Side-chain swaps in a minibinder against a Lentilactobacillus oxidoreductase

The target was a Lentilactobacillus oxidoreductase of the short-chain dehydrogenase/reductase family, modelled with this sequence: MMSNKIAVVTNAADGIGLAISKKLMDRGIQVVAAGDNKDALGEVSHDYKLFDGQYVDATNEAAVKNFVEYVVDSYGQINYSFQIAADSQFGLIVKRRLADWNYMINLVLSGVFSFVKYVGRQMKRQQSGQIVNISSLAAHVQSYDPKDYSAIKSAISLFTKSAALELEEDNIQVNTIIPGIVRKKSVVKTSTGRPLAEQKRLSVKRPADPEEIAGPAIFLTSDEASYINGTTLVVDGGWEITGYPDVKV

The starting design was a 65-residue minibinder: PVYGKGGIPSFEFTFEVMDLFREKGKTDIQALLTLDAIYKNPEVKVENAEDVYDYFLKLIKEAES

Structure prediction before any mutation:
């Protein structure tokens, strides 16, 4: 290995988590992944030497604690931790009533909070680390009150600030990304063979590619982000300002 | 302590509140929303997680009126 750095990535077998994991592994960083899809984790673990996929039921707090202990026992430390809320609800949220929304949001975000709890405690023992949460809220299409979105965003921002300010003395940064709607799989090239990066960027009413969230997430753990702490960064192509289009599934 | 720097709920207290809300059959996001409401209202003082839960019940009752 070219690096002795260890990264935890949740829900890393597809989507944003896989995109982050690939960028980390390209830098020689060991990825220890937690997720609930054993087969998908196994496939990625088979394909990548630097990917150690572990089954974790994130709704079971003891399982999250045991996972953090496994990482420390096996690899000695945690340098970076990325808590990705699973975005399988892109189609689910579009099809569900508002009342189901609170329940689904808690299922998605509760695992994020549990991981931050135990990773944060470990990094405090290390006196070092960077934590980046990816907390998908903006996938709430037309079926909810904008005031609910603002309230939840504010509460996540408070959580981020609470962690950041308390853990600062322990040389730990904590930041959160709130992505817009994100495609489940990367689009490598257009039908004309052009890379996605050559598409028009702003004012395009489209879901993001996972790489468009992964880039900012990795940046927040870089040396160039050393003065960024406790921030909640919306990465949605401007849709929070203009509203999300009717997304057809 | 309940509060950390700048009057923001401490990191560990936040999890104490979440634990209590789960015991009461509530969600982590409900706990966090309640903490945020308390933070935005400086006249509200809490000394423990039960005070936060009591404030949550107050907010629910007011919303039902």

The site lay across target helices, with a hydrophobic patch around Phe113, Ala155, Leu158 and Phe159 bordered by polar residues including Glu61, Asn106, Ser154, Ser162 and Glu166. The binder covered it with its first two helices and short N-terminal strands. All structures and outcomes described here were computed, and none was tested experimentally. Each variant was made from the best design so far, called the parent.

L32I, in binder helix 2, was predicted to be tolerated, with essentially no change in binding. Isoleucine kept leucine's contacts with target Phe113 and Ala155 but lost Ile156 and Phe159, while binder Ile29 gained a backbone hydrogen bond to target Asn106. These changes may have offset each other, and Leu32 was retained.

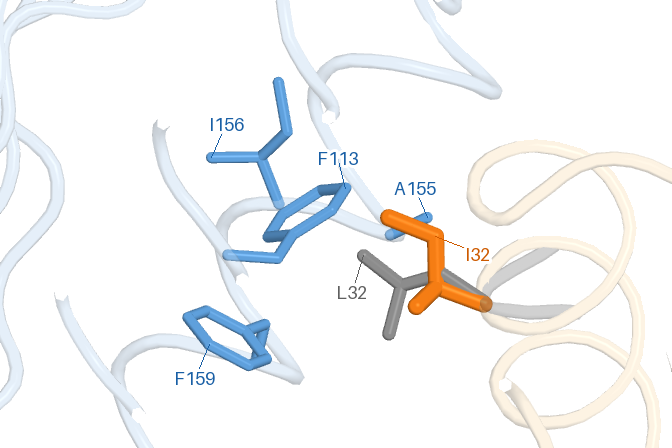
L32I, with the old side chain in gray, the new one in orange, and target Phe113, Ala155, Ile156 and Phe159 in blue. Dashes in these pictures mark polar contacts in a single prediction; some don't hold up in repeat predictions, and the text doesn't count them.

T27S/D36Y/E47D was far less likely to bind, by the model. In the parent, Thr27 rested against target Asn106, Asp36 hydrogen-bonded to target Ser154, and Glu47 lay in a loop without lasting target contact. The variant could not be placed reliably on the target, so no single swap could be blamed.

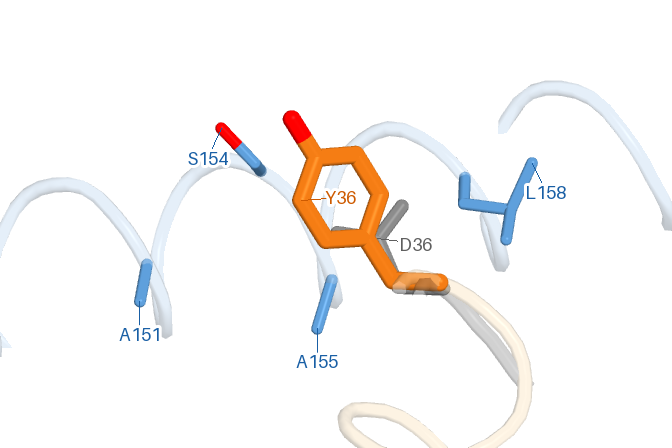
D36Y beside target Ala151, Ser154, Ala155 and Leu158.

T14F/F15Q/L35W gave a large predicted loss. In binder helix 1, Thr14 had touched target Phe159 and Phe15 had covered Phe113, Lys117 and Phe159, while Leu35 in helix 2 only grazed Leu158. Putting polar glutamine on an aromatic patch was a plausible cost, but no dependable binding geometry emerged, and the two bulkier residues could also have contributed.

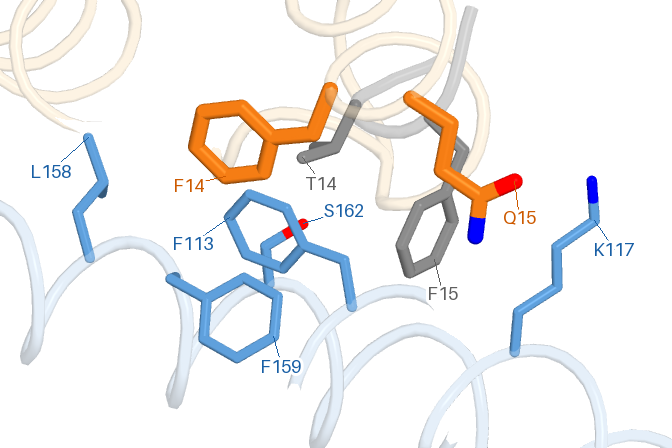
F15Q and T14F with target Phe113, Lys117, Leu158, Phe159 and Ser162.

M18F, in helix 1, was expected to enhance affinity and became the parent. Both side chains lay against target Phe113, and binder Ile29 gained a backbone hydrogen bond to target Asn106. A rigid ring probably complemented Phe113 better than flexible methionine did.

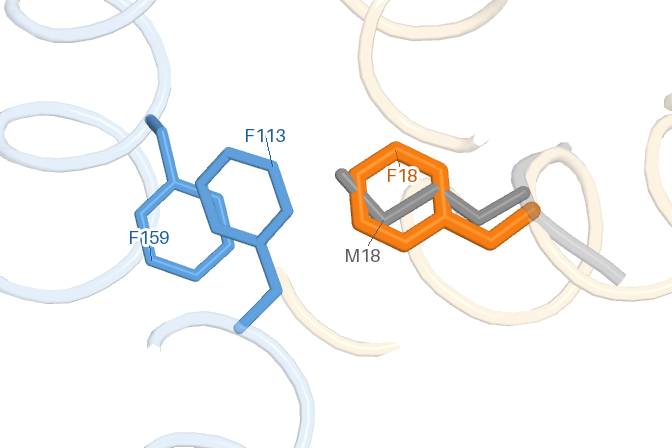
M18F near target Phe113 and Phe159.

P1M/F11W/F18M was predicted to weaken binding. Binder position 1 stayed off the interface. Trp11 kept the contacts of Phe11 with target Val116, Ala163, Glu166 and Leu167 and reached Lys117, Gly120 and Arg121, but binder Ile8 lost target Lys161 and binder Phe15 lost Phe113. Undoing M18F might alone explain the result, leaving the effect of tryptophan unresolved.

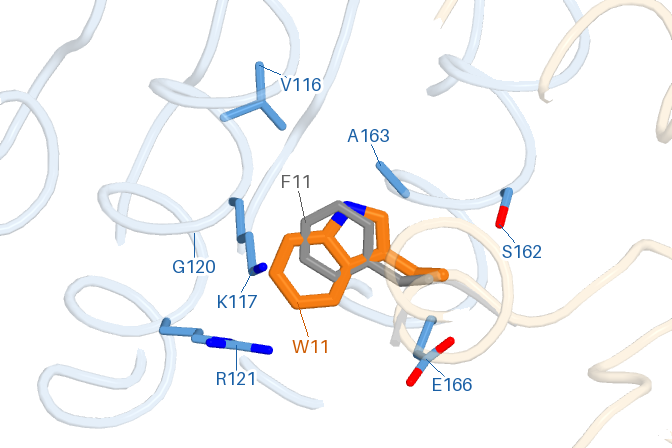
F11W among target Val116, Lys117, Gly120, Arg121, Ser162, Ala163 and Glu166.

D36Y alone was predicted to be severely damaging. Tyrosine still lay against target Ser154, Ala155 and Leu158, but the hydrogen bonds to Ser154 from binder Asp36 and Lys40 both disappeared. The bulky ring apparently disrupted this polar arrangement, and may have done the same in T27S/D36Y/E47D.

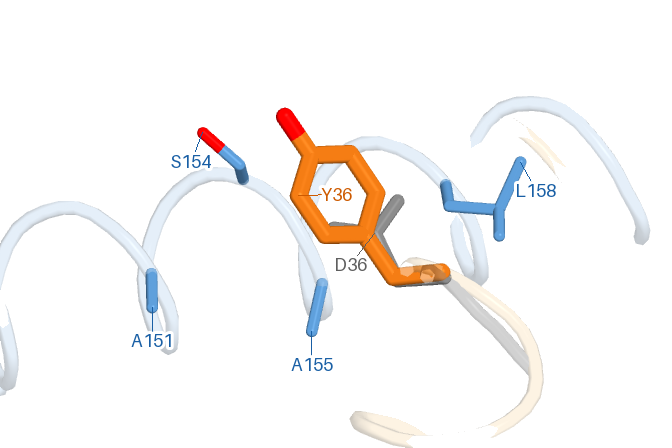
The single swap D36Y with target Ala151, Ser154, Ala155 and Leu158.

F18V was expected to reduce affinity sharply. Valine no longer reached target Phe113, and binder Asp28 lost its hydrogen bonds to target Asn106 and Ser110. The predicted order of phenylalanine, methionine and then valine suggested that position 18 needed length to reach Phe113 and benefited further from a ring.

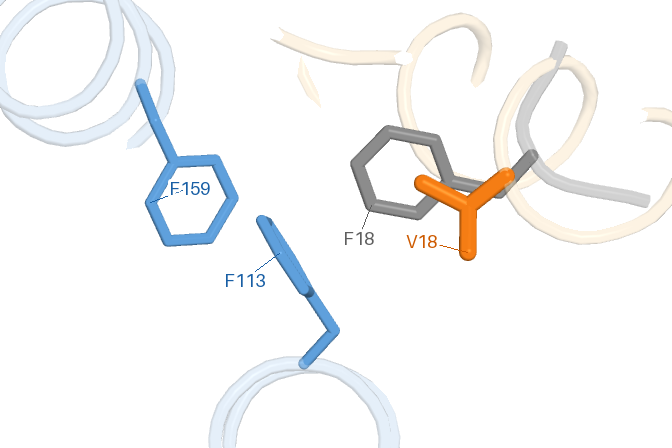
F18V opposite target Phe113 and Phe159.

A large predicted loss also followed P9M/F15Y/T27S. Met9 kept the backbone hydrogen bond to target Ser162 but gave up proline's contact with Leu158. Tyr15 added a hydrogen bond to the backbone of target Phe113, and Ser27 stayed against Asn106. Elsewhere, binder Thr14 left target Phe159, and binder Asp28 and Ile29 lost hydrogen bonds to Ser110 and Asn106, respectively. The added bond evidently did not compensate, although the swaps' individual effects were not separable.

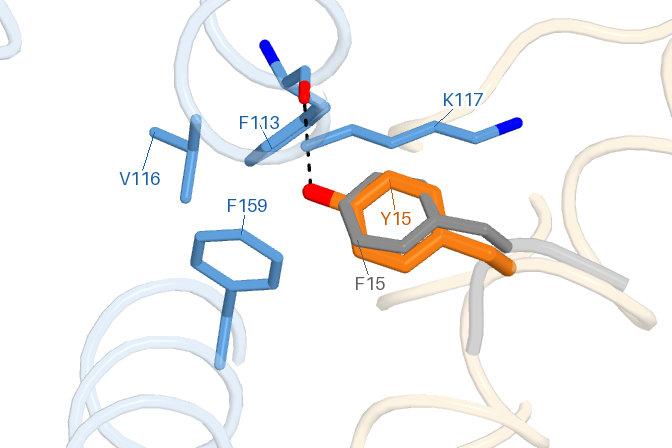
F15Y with target Phe113, Val116, Lys117 and Phe159.

S10G, in the loop before helix 1, was predicted to strengthen binding and was carried forward with Phe18. Serine had only brushed target Ser162 and Glu166, whereas glycine formed a backbone hydrogen bond to Ser162. Its conformational freedom may have let the loop settle closer to the target helix.

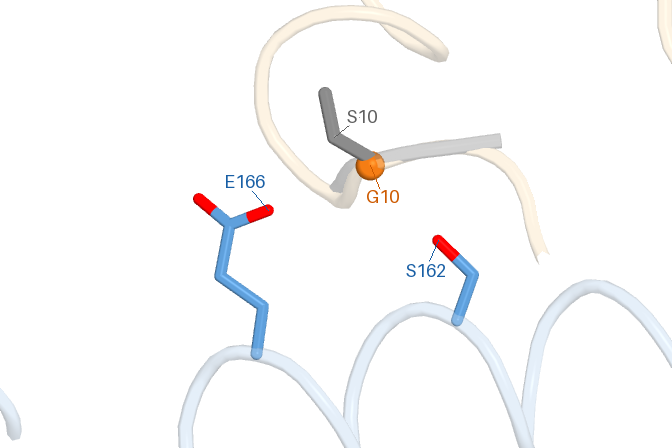
S10G beside target Ser162 and Glu166.

G10V made the design less likely to bind, by the model. Valine lost the backbone hydrogen bond to target Ser162. Neighbouring binder Phe11 gained contact with target Phe159 and Ser162 but lost Leu167 and its backbone hydrogen bond to Glu166. A branched side chain probably restricted the loop, consistent with the preference for glycine over serine.

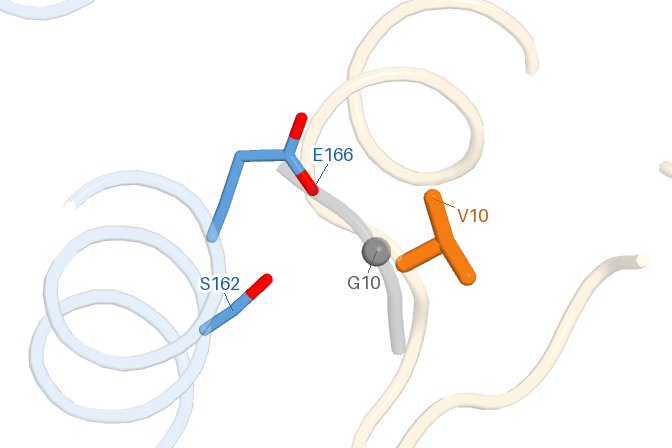
G10V beside target Ser162 and Glu166.

R22V, in helix 1, was predicted to be damaging. Arginine had formed a salt bridge with target Glu61, while valine made no persistent contact, and the bond from binder Gly10 to target Ser162 also vanished. Because binder Asp19 lay near Glu61, the positive charge may additionally have eased repulsion between the two acids.

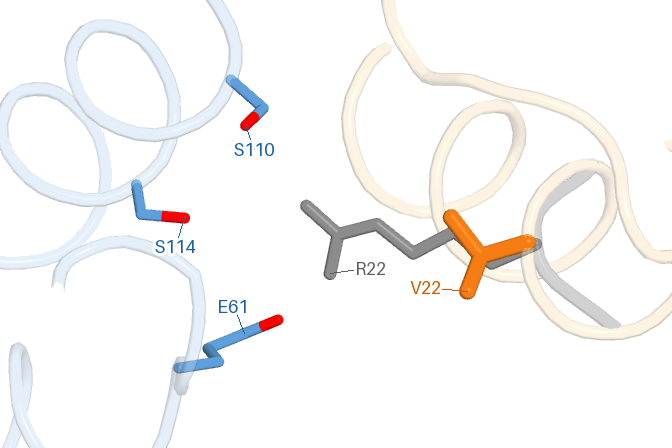
R22V with target Glu61, Ser110 and Ser114.

G4Q/K5P/K26A brought a predicted gain, and all three swaps entered the parent. In the first strand, Gly4 had scarcely reached target Leu165, whereas Gln4 lay along Leu165 and Glu166 and hydrogen-bonded to the backbone of Ser162 and Glu166. Binder position 5 still only skimmed Leu165, and loop position 26 remained off the interface. The new contacts belonged to glutamine, but no variant isolated its contribution.

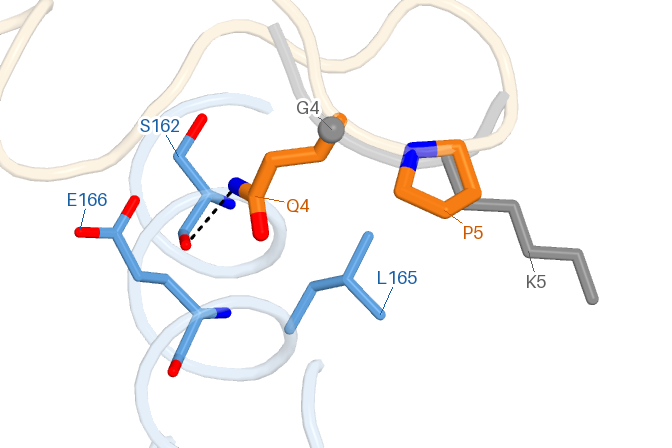
G4Q and K5P near target Ser162, Leu165 and Glu166.

D36L was expected to reduce affinity. Like tyrosine, leucine preserved contact with target Ser154, Ala155 and Leu158 while removing the hydrogen bonds from binder positions 36 and 40 to Ser154. A loss with this smaller replacement suggested that aspartate's polar interactions mattered, beyond any question of bulk.

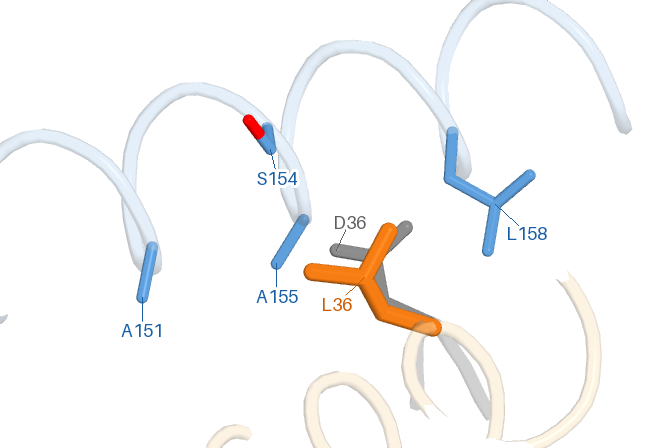
D36L against target Ala151, Ser154, Ala155 and Leu158.

L32F was predicted to weaken binding greatly. The ring kept target Phe113, Ala155 and Phe159 and added Ile156, but binder Leu33 lost target Ile152 and Ala155, and binder Asp36 lost Leu158. Since isoleucine had been tolerated, the larger ring probably displaced the adjoining face of helix 2.

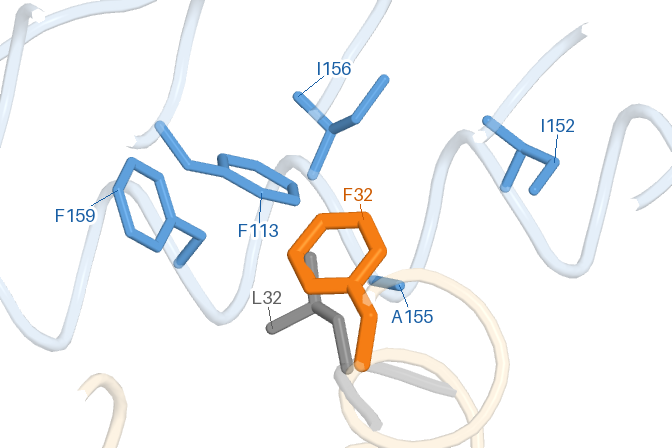
L32F among target Phe113, Ile152, Ala155, Ile156 and Phe159.

I8V, in the second strand, was predicted to be neutral. Valine kept isoleucine's contacts with target Lys161, Ser162 and Leu165, suggesting that the extra carbon added little. The parent retained Ile8.

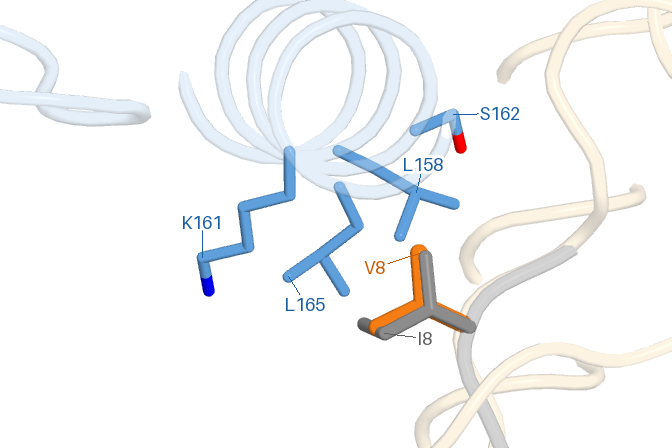
I8V with target Leu158, Lys161, Ser162 and Leu165.

The best design, G4Q/K5P/S10G/M18F/K26A, had a confidently modelled interface and was predicted to be far more likely to bind than the start: PVYQPGGIPGFEFTFEVFDLFREKGATDIQALLTLDAIYKNPEVKVENAEDVYDYFLKLIKEAES

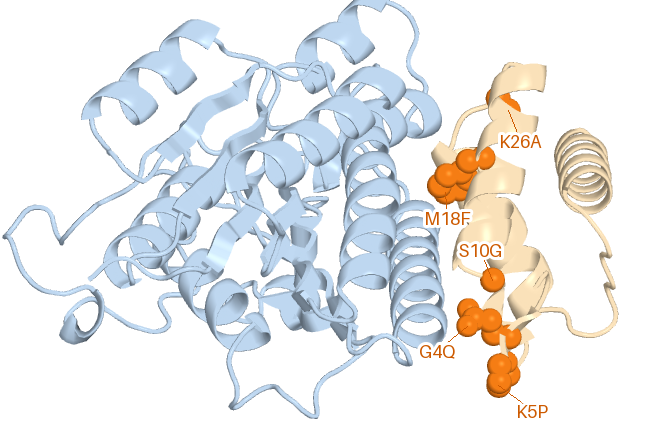
The final complex, with the target in pale blue, the binder in pale orange and side chains that differ from the start as orange spheres.

Overall, the predictions favored a binder that covered the target's hydrophobic patch with well-fitted nonpolar side chains. Binder Phe11 and Phe15 carried broad contacts, though neither was varied alone. Position 18 did best with a ring reaching target Phe113, position 32 with a leucine-sized aliphatic residue, and position 8 with either isoleucine or valine.

Around this core, the predictions favored binder Asp36, supported by Lys40, at target Ser154, and binder Arg22 opposite target Glu61. Glycine was preferred at position 10, although its hydrogen bond was not evident in the final complex, and Gln4 was favored in combination with Pro5 and Ala26. The changes to avoid were valine at 10, 18 or 22, phenylalanine at 32, and tyrosine or leucine at 36. Extra contacts from one side chain did not ensure a predicted gain when other binder residues lost theirs.